# Substitutions in a nanobody against a DUF2344 protein

The target is a DUF2344 domain-containing protein from Pseudothermotoga.

Target sequence: MFAIVRYKKYGLIRFLSAIETSNAIERNLRRSGLPLIMTEGFHQKVKVSYLDPVPTGVINLALYVRIAFKNKVEALNKLKRTSLCGLYPVKLWWTEMNMNRLVTSYEFRLIIPKSSVDISRYDEEKPLEVPEKRKYGLVKDFFHQVSFDFKGDFAVIKYLQPKDKMVHAKYLYESILNRRDGFLLIECTEAFCNERPLSEILEESSWDTEC

Starting nanobody, numbered sequentially along the chain: DVQLVESGGGLVQAGGSLRLSCAASGFTFSSYTMYWGRQAPGKGREWVSGISPNSSIKAYASSVKGRFTISRDNAKNTLYLQMNNLKPEDTALYYCVKEDDIDDDDDDYPIPIYYWGQGTQVTVSS

In silico complex, binder last:
């Protein structure tokens, strides 16, 4: 039996590597006292799976974890009680769904001081080359549905990246920076199954939900 | 009214050590996550290290892990960065940074607010 849990990874915890993050989630699971299915072998681990990792330092508001349980229990509140500050489980869906077979893209948000950017310099037709990863094309091939908004003193730039076309956000923002004195923040805000948020699909297809 | 005043920068030879301090005022220092950031010549600002209000969580950029140590003294409203085994690539303007709370009621735009000090120059000669 499976559940999918959505974690938020934020604050200082965003600097944990993918391996350190998975270890922290496994500790949260083990300390919760939940009826977890363990892997076979000498070094038993909790049977879990993850979506694609985000780079270190990126806030991940859409850290989905698929967890194998022996049986259904009230789980989310127990996970919350044993969670690490900055790595917090926000929602749980009881479902047999394998999210890794469905997710096609990820939604990101760049937050940059508006004094540091000139969005008129954005050119989706600009060549983008990452030779070390053998990725070549135009900005628009890697950054889809790019939108610009302003909130207070910040520019907020939203975009999607196909999972097979993910490149560092610098290939988007370096061309529009007019000053290097601003601090920028990158957030992964959702996973998408084609045009639909994974959270919407989980809400419709799960047979029980915990908030 | 948030004020962050860095000190302790200077010129040092490669392999040397420096200790940076940040005097904080205008807020309840013990309640907030604090960071060190830096800006090298010709580069953007980057995170160096962060520390939770009670010092129970400390994080470091991979480029400084094992060489730099963040600490805080909540009684003195002071943030510290001990920098050991300095390298020329550590040459930068170093900033004390305060993170404000994220508004959890606005799930569409959880934008943290950052307050940056004036910075202290660290120059590492080869």
């Amino acid at each position: 039996m499976f559940a999918i849990v959505r974690y938020k990874k934020y604050g200082l915890i965003r600097f944990l590597s993918a391996i350190e993050t998975s270890n922290a989630i496994e500790r949260n699971l083990r300390r919760s006292g939940l009826p977890l299915i363990m892997t076979e072998g000498f070094h038993q681990k909790v049977k879990v799976s993850y979506l694609d990792p985000v780079p270190t330092g990126v806030i991940n508001l859409a850290l989905y974890v698929r967890i194998a349980f022996k049986n259904k229990v009230e789980a989310l509140n127990k996970l919350k009680r044993t969670s690490l500050c900055g790595l917090y489980p926000v929602k749980l869906w009881w479902t047999e769904m394998n999210m890794n077979r469905l997710v096609t893209s990820y939604e990101f948000r760049l937050i940059i001081p508006k004094s540091s950017v000139d969005i008129s310099r954005y050119d989706e037709e600009k060549p983008l080359e990452v030779p070390e990863k053998r990725k070549y094309g135009l900005v628009k091939d890697f950054f889809h549905q790019v939108s610009f908004d302003f909130k207070g003193d910040f520019a907020v730039i939203k975009y999607l990246q196909p999972k097979d076309k993910m490149v560092h956000a610098k290939y988007l923002y370096e061309s529009i920076l007019n000053r290097r004195d601003g601090f920028l923040l990158i957030e992964c805000t959702e996973a998408f199954c084609n045009e639909r948020p994974l959270s919407e699909i989980l809400e419709e297809s799960s047979w029980d939900t915990e908030c | 009214d948030v004020q962050l005043v860095e000190s302790g920068g200077g010129l040092v030879q490669a392999g040397g050590s420096l200790r940076l301090s940040c005097a904080a005022s205008g807020f309840t220092f013990s309640s907030y996550t604090m960071y060190w950031g830096r800006q090298a010549p010709g580069k953007g600002r980057e995170w160096v290290s962060g520390i939770s209000p009670n010092s129970s969580i400390k994080a470091y950029a991979s480029s400084v892990k094992g060489r730099f140590t963040i600490s805080r003294d909540n009684a003195k409203n002071t943030l510290y960065l001990q920098m050991n085994n300095l390298k020329p690539e550590d040459t930068a303007l170093y900033y004390c940074v305060k993170e404000d709370d994220i508004d959890d009621d606005d799930d569409d735009y959880p934008i943290p607010i950052y307050y940056w000090g004036q910075g202290t120059q660290v120059t590492v000669s080869s």

All structures and binding changes here are computed predictions for each variant, not measurements.

## 1. Gly50Tyr

Gly50Tyr, in the binder's CDR2, ranks far worse than the starting design. Gly50 only grazes target Leu12, and with tyrosine there the binder cannot be placed reliably. A large, rigid ring probably needs more room than this site offers.

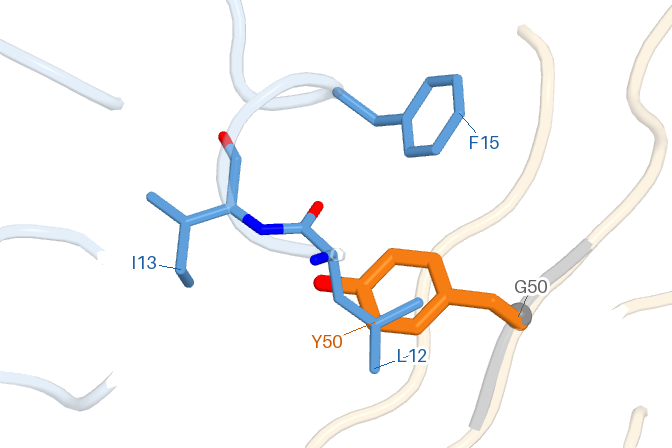
Gly50Tyr laid onto the earlier pose beside target Leu12, Ile13 and Phe15, with the old residue gray, the new one orange and the target blue. The close-ups each come from a single predicted structure, whose polar contacts are dashed; the text follows the consensus of the predictions, so the two can differ.

## 2. Ser52Ile and Glu99Leu

Together, Ser52Ile in CDR2 and Glu99Leu in CDR3 have a strongly negative predicted effect. Ser52 lightly contacts target Leu12, and Glu99 skims target Gly11 and Arg14; the variant's pose is uncertain. Removing an acid near an arginine may be costly, but neither substitution is tested alone.

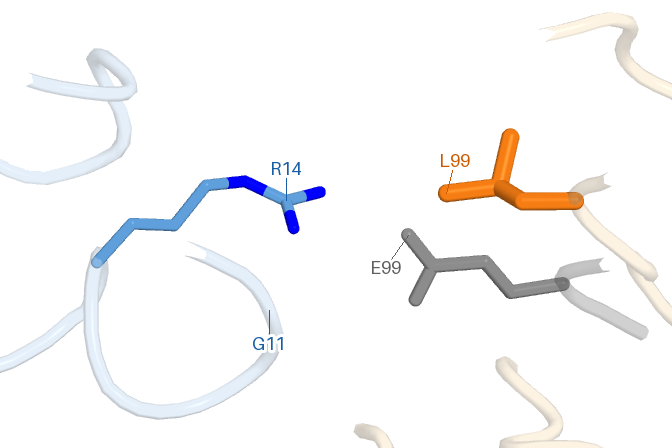
Glu99Leu beside target Gly11 and Arg14.

## 3. Tyr114Glu

Tyr114Glu, in CDR3, comes out far behind in the prediction. The tyrosine hydrogen-bonds to target Arg14 and rests against target Phe183, whereas glutamate leaves no dependable pose. An acid could in principle pair with the arginine, so the loss suggests that the aromatic ring matters.

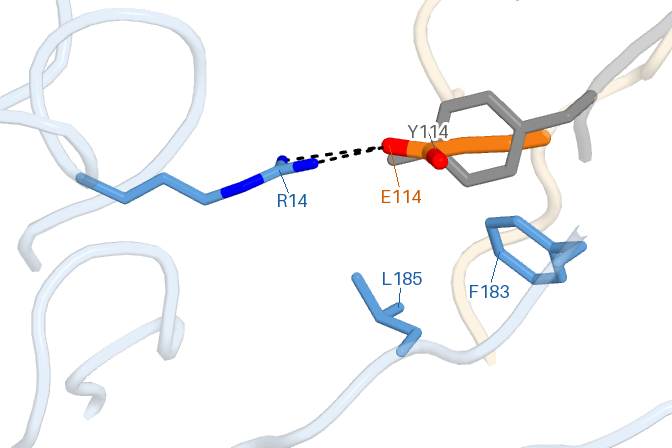
Tyr114Glu with target Arg14, Phe183 and Leu185.

## 4. Tyr35Asp

The predicted effect of Tyr35Asp, in CDR1, is negative. Tyr35 lies against target Leu12 and hydrogen-bonds to target Arg14. With aspartate the binder's placement becomes uncertain, perhaps because a short, charged side chain is costly to bury among hydrophobic neighbours.

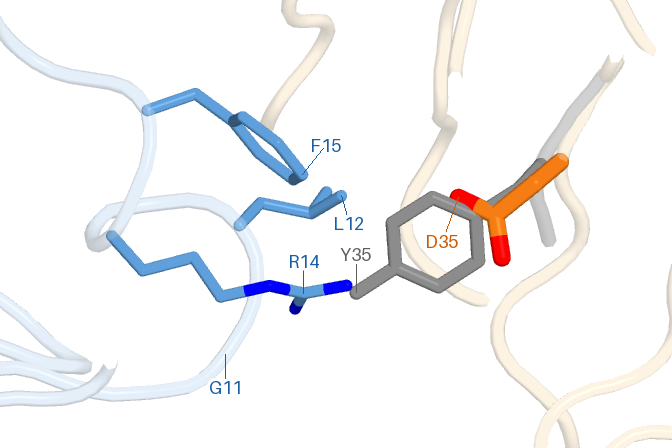
Tyr35Asp near target Gly11, Leu12, Arg14 and Phe15.

## 5. Tyr109Leu

With Tyr109Leu in CDR3, the variant ranks about level with the starting design and is not kept. Tyrosine only brushes target Arg109, while leucine settles against target Lys8 and Leu61. These new contacts bring no clear advantage.

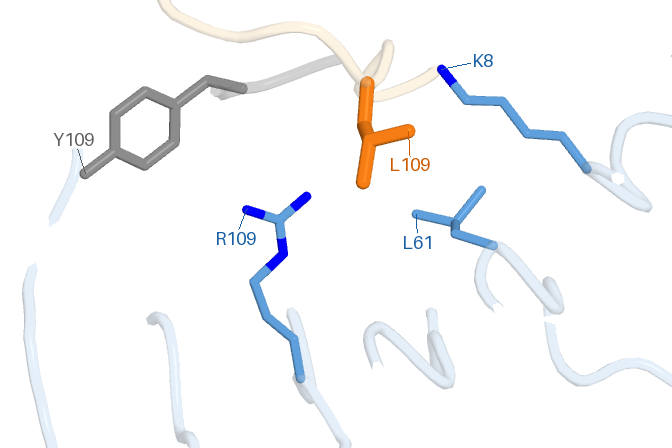
Tyr109Leu near target Lys8, Leu61 and Arg109, with the old binder laid onto the new pose.

## 6. Ser31Asp

Ser31Asp, in CDR1, leaves the prediction essentially unchanged and is set aside. Neither residue keeps steady contact with the target, which may be why the charge is tolerated. Elsewhere, binder Ile102 gains contact with target Tyr10.

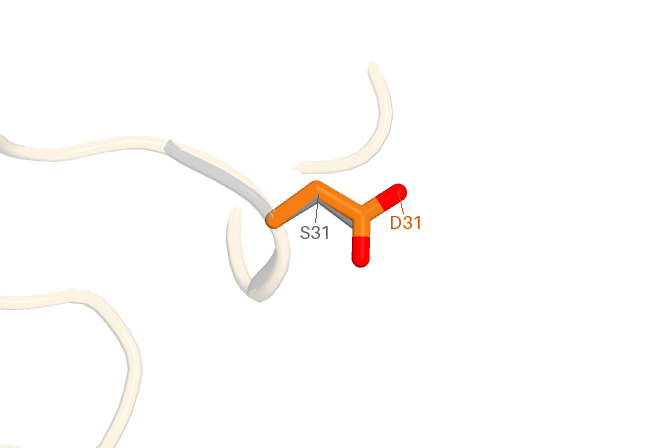
Ser31Asp, with the old binder laid onto the new pose and no target residue close enough to draw.

## 7. Asp107Phe

Asp107Phe, in CDR3, ranks better and becomes the current lead. Aspartate has no lasting target contact, and phenylalanine only just reaches target Lys151, so the contacts explain little. Interrupting a run of aspartates with a hydrophobic residue may change how the loop sits.

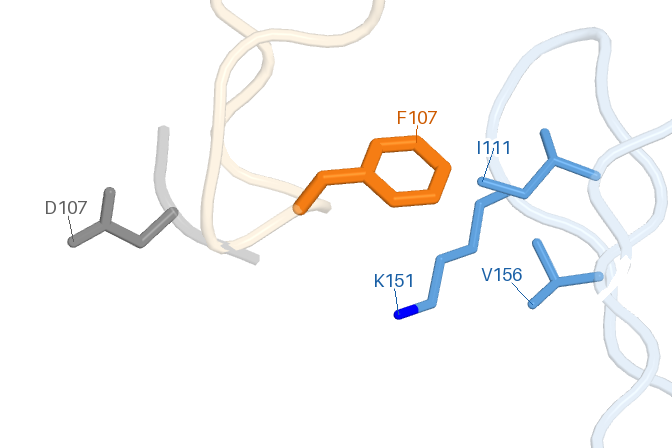
Asp107Phe near target Ile111, Lys151 and Val156, with the old binder laid onto the new pose.

## 8. Tyr35Ile

Adding Tyr35Ile in CDR1 has a strongly positive predicted effect, and it joins Phe107 in the current lead. In the previous lead, Tyr35 contacts target Leu12 and Phe15 and hydrogen-bonds to the Leu12 backbone. Isoleucine instead meets target Phe183, and the pose shifts. Binder Pro110 gains contact with target Tyr10, while binder Gln39 loses a hydrogen bond to the backbone of target Arg180.

Aspartate and isoleucine both shorten position 35, with opposite outcomes. Although their backgrounds differ, this suggests that the site favors a side chain that is hydrophobic as well as compact.

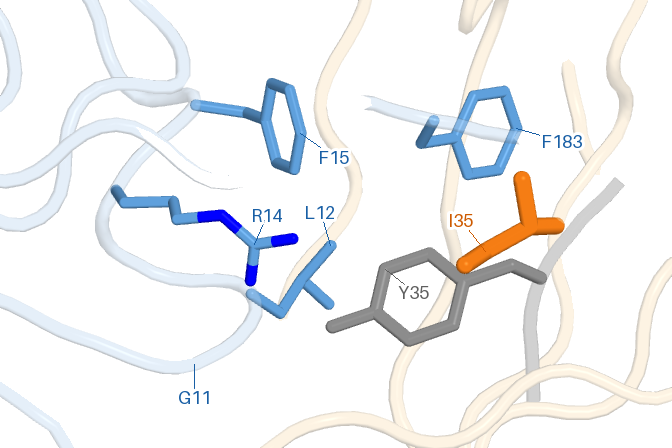
Tyr35Ile among target Leu12, Arg14, Phe15 and Phe183.

## 9. Gly50Ile

Gly50Ile, in CDR2, comes out about even with the current lead, which stays unchanged. Where glycine skims target Leu12, isoleucine sits against target Phe15. Binder Trp47, Ser52 and Ile57 gain contacts with target Thr56, Leu12 and Leu16, respectively. However, Ile57 leaves target Ile13, and binder Lys65 loses its salt bridge to target Glu20. The gains and losses may cancel.

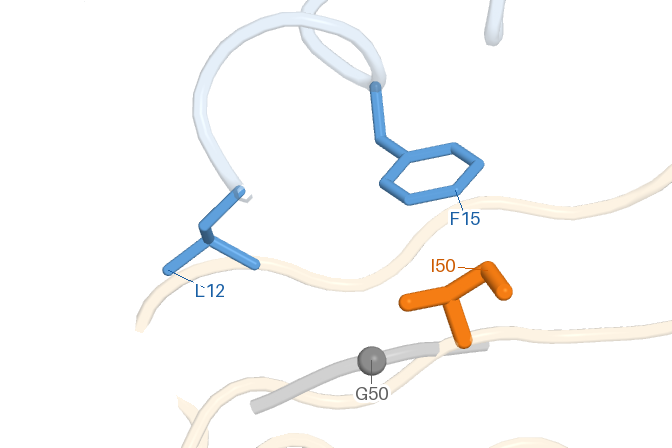
Gly50Ile beside target Leu12 and Phe15.

## 10. Tyr109Leu

Made on the current lead, Tyr109Leu ranks worse. Binder Tyr109 now nestles among target Tyr10, Ile59, Leu61 and Glu187 and hydrogen-bonds to Glu187. Leucine, lacking both ring and hydroxyl, keeps only Tyr10 and Leu61.

Other CDR3 residues find new contacts, but binder Asp108 loses its backbone hydrogen bond to target Lys8, and binder Pro110 parts from target Tyr10. A substitution that is neutral in variant 5 is costly here, probably because the tyrosine now has more to lose.

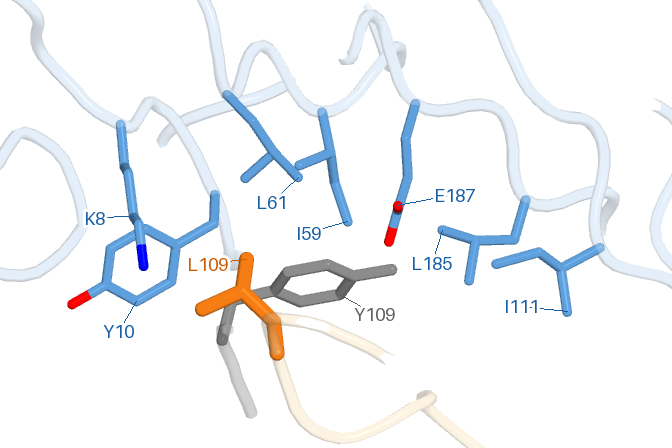
Tyr109Leu with target Lys8, Tyr10, Ile59, Leu61 and Glu187.

## 11. Pro110Phe

Pro110Phe, in CDR3, falls far behind in the prediction. Proline rests on target Tyr10, whereas phenylalanine makes only glancing contacts with several other residues. Its neighbours are affected too: binder Phe107, Asp108 and Tyr109 lose their interactions with target Ile111, Lys8 and Tyr10, respectively. Proline's restricted backbone may hold this stretch in a shape that fits the target.

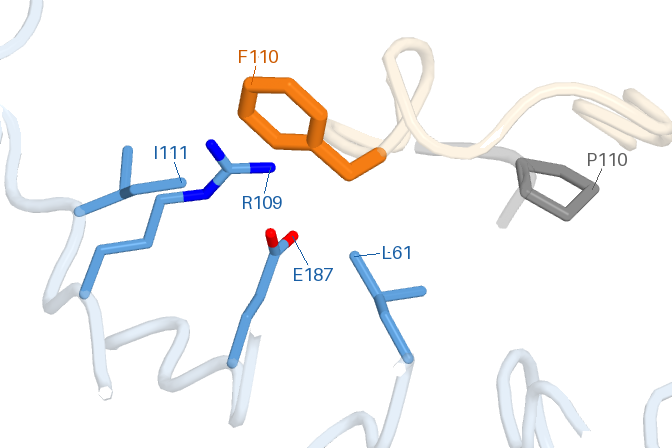
Pro110Phe near target Leu61, Arg109, Ile111 and Glu187, with the old binder laid onto the new pose.

## 12. Gly50Ile and Tyr114Trp

Combining Gly50Ile in CDR2 with Tyr114Trp in CDR3 comes out ahead in the prediction, and both enter the current lead. Ile50 again meets target Phe15. Trp114 gives up tyrosine's hydrogen bond to target Arg14 but covers target Leu185 as well as Phe183. Binder Gln39 also regains its hydrogen bond to the backbone of target Arg180.

Gly50Ile alone is neutral on the same background, so the gain points to tryptophan, by itself or in concert with Ile50. Its broader ring plausibly suits this hydrophobic patch.

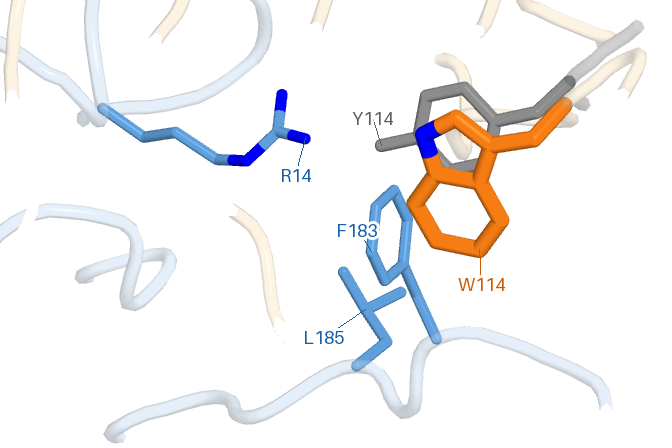
Tyr114Trp with target Arg14, Phe183 and Leu185.

## 13. Tyr109Met

For Tyr109Met, the predicted effect is negative. Methionine preserves the contacts with target Tyr10, Ile59 and Leu61 but neither touches nor hydrogen-bonds to Glu187. Binder Asp108 and Pro110 also let go of target Lys8 and Tyr10. Hydrophobic contact alone seems unable to replace the tyrosine.

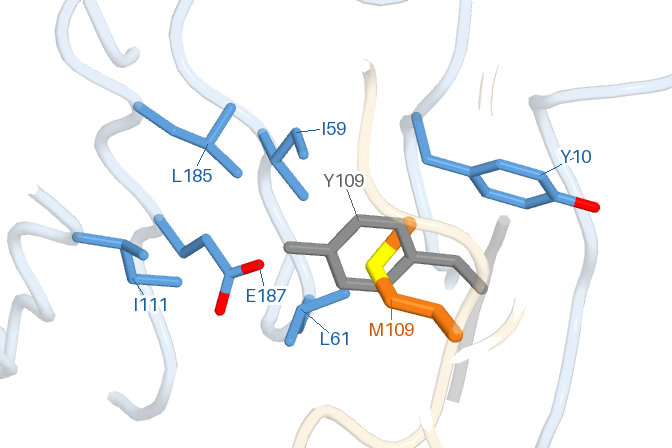
Tyr109Met among target Tyr10, Ile59, Leu61 and Glu187.

## 14. Tyr109His and Trp114Tyr

Tyr109His paired with the reversion Trp114Tyr ranks far worse than the current lead. Histidine keeps the hydrogen bond to target Glu187, but its smaller ring misses target Ile59. Tyr114 recovers the hydrogen bond to target Arg14 and loses target Leu185. Both positions surrender hydrophobic contact, and their shares of the loss cannot be separated.

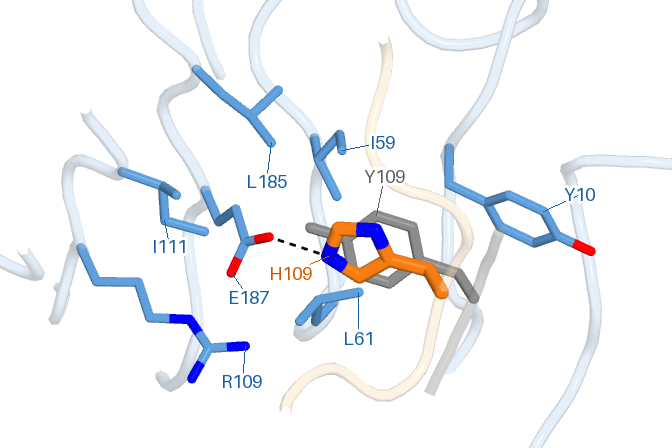
Tyr109His among target Tyr10, Ile59, Leu61 and Glu187.

## 15. Tyr109Leu

With Ile50 and Trp114 in place, Tyr109Leu has a strongly negative predicted effect. Leucine again holds target Tyr10 and Leu61 while losing Ile59 and Glu187, and binder Asp108 loses its bond to target Lys8. Farther away, binder Thr33 and Gln39 stop packing against target Leu12 and Arg180, suggesting that this site helps seat the whole binder.

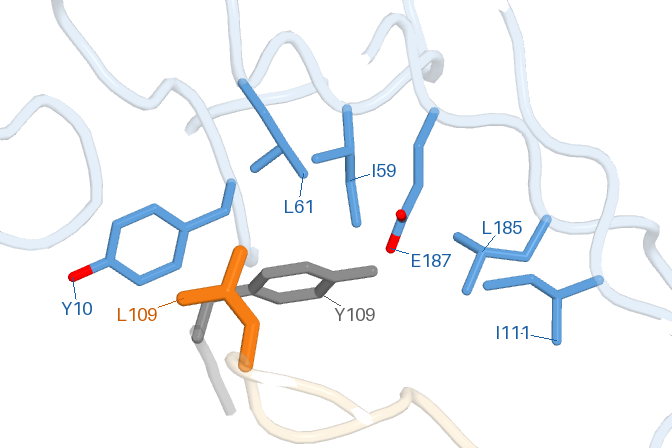
Tyr109Leu among target Tyr10, Ile59, Leu61 and Glu187.

## 16. Phe107Tyr and Tyr109Leu

The CDR3 pair Phe107Tyr and Tyr109Leu comes out far behind in the prediction. In the current lead Phe107 lies against target Ile111, but Tyr107 finds no steady partner. Leu109 loses the tyrosine's contacts and merely brushes target Arg109 and Ile111, and binder Asp108 no longer bonds to target Lys8. Since Tyr109Leu alone already ranks far worse, the cost of the added hydroxyl at 107 is unclear.

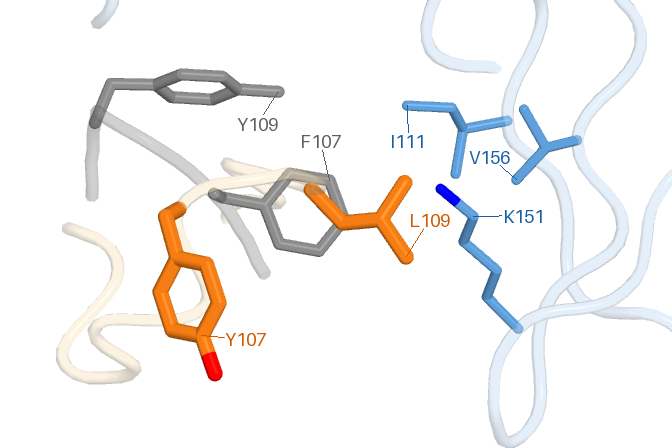
Phe107Tyr and Tyr109Leu with target Ile111, Lys151 and Val156, the old binder laid onto the new pose.

## What the predictions favor

The best design is variant 12, which carries Tyr35Ile, Gly50Ile, Asp107Phe and Tyr114Trp. It ranks far better than the start, and its interface is predicted with confidence.

Final sequence: DVQLVESGGGLVQAGGSLRLSCAASGFTFSSYTMIWGRQAPGKGREWVSIISPNSSIKAYASSVKGRFTISRDNAKNTLYLQMNNLKPEDTALYYCVKEDDIDDDDFDYPIPIWYWGQGTQVTVSS

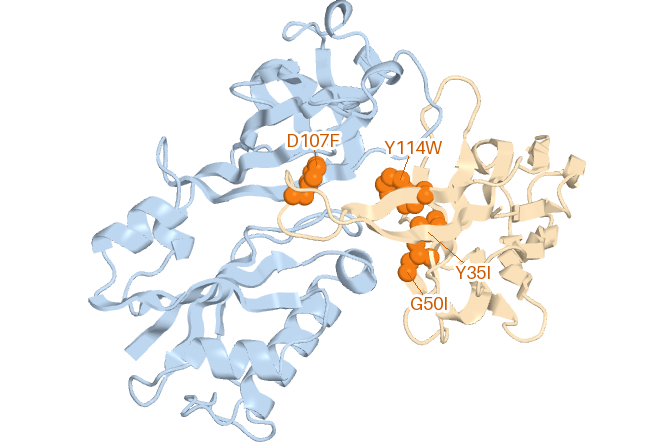
The final complex, with the target pale blue, the binder pale orange and the side chains that differ from the start as orange spheres.

The predictions favor hydrophobic cover for target Phe183 and Leu185, with compact isoleucine at binder position 35 and broad tryptophan at 114, supported by binder Trp47, Val97, Pro112 and Trp116. Binder Thr33 and CDR2 cover target Leu12 and Phe15, where isoleucine at 50 fits but gives no gain alone. Modelled polar links include binder Glu99 to target Arg14, and framework Gln39 and Arg45 to the backbone of target Arg180 and Asp181.

In CDR3, the predictions favor phenylalanine at 107 against target Ile111 and proline at 110 against target Tyr10. Once the loop is seated, they favor tyrosine at 109, the only residue tried there that both reaches target Ile59 and hydrogen-bonds to target Glu187.

They argue against acids at binder positions 35 and 114, tyrosine at 50, phenylalanine at 110, Ser52Ile combined with Glu99Leu, and leucine or methionine in place of an engaged Tyr109.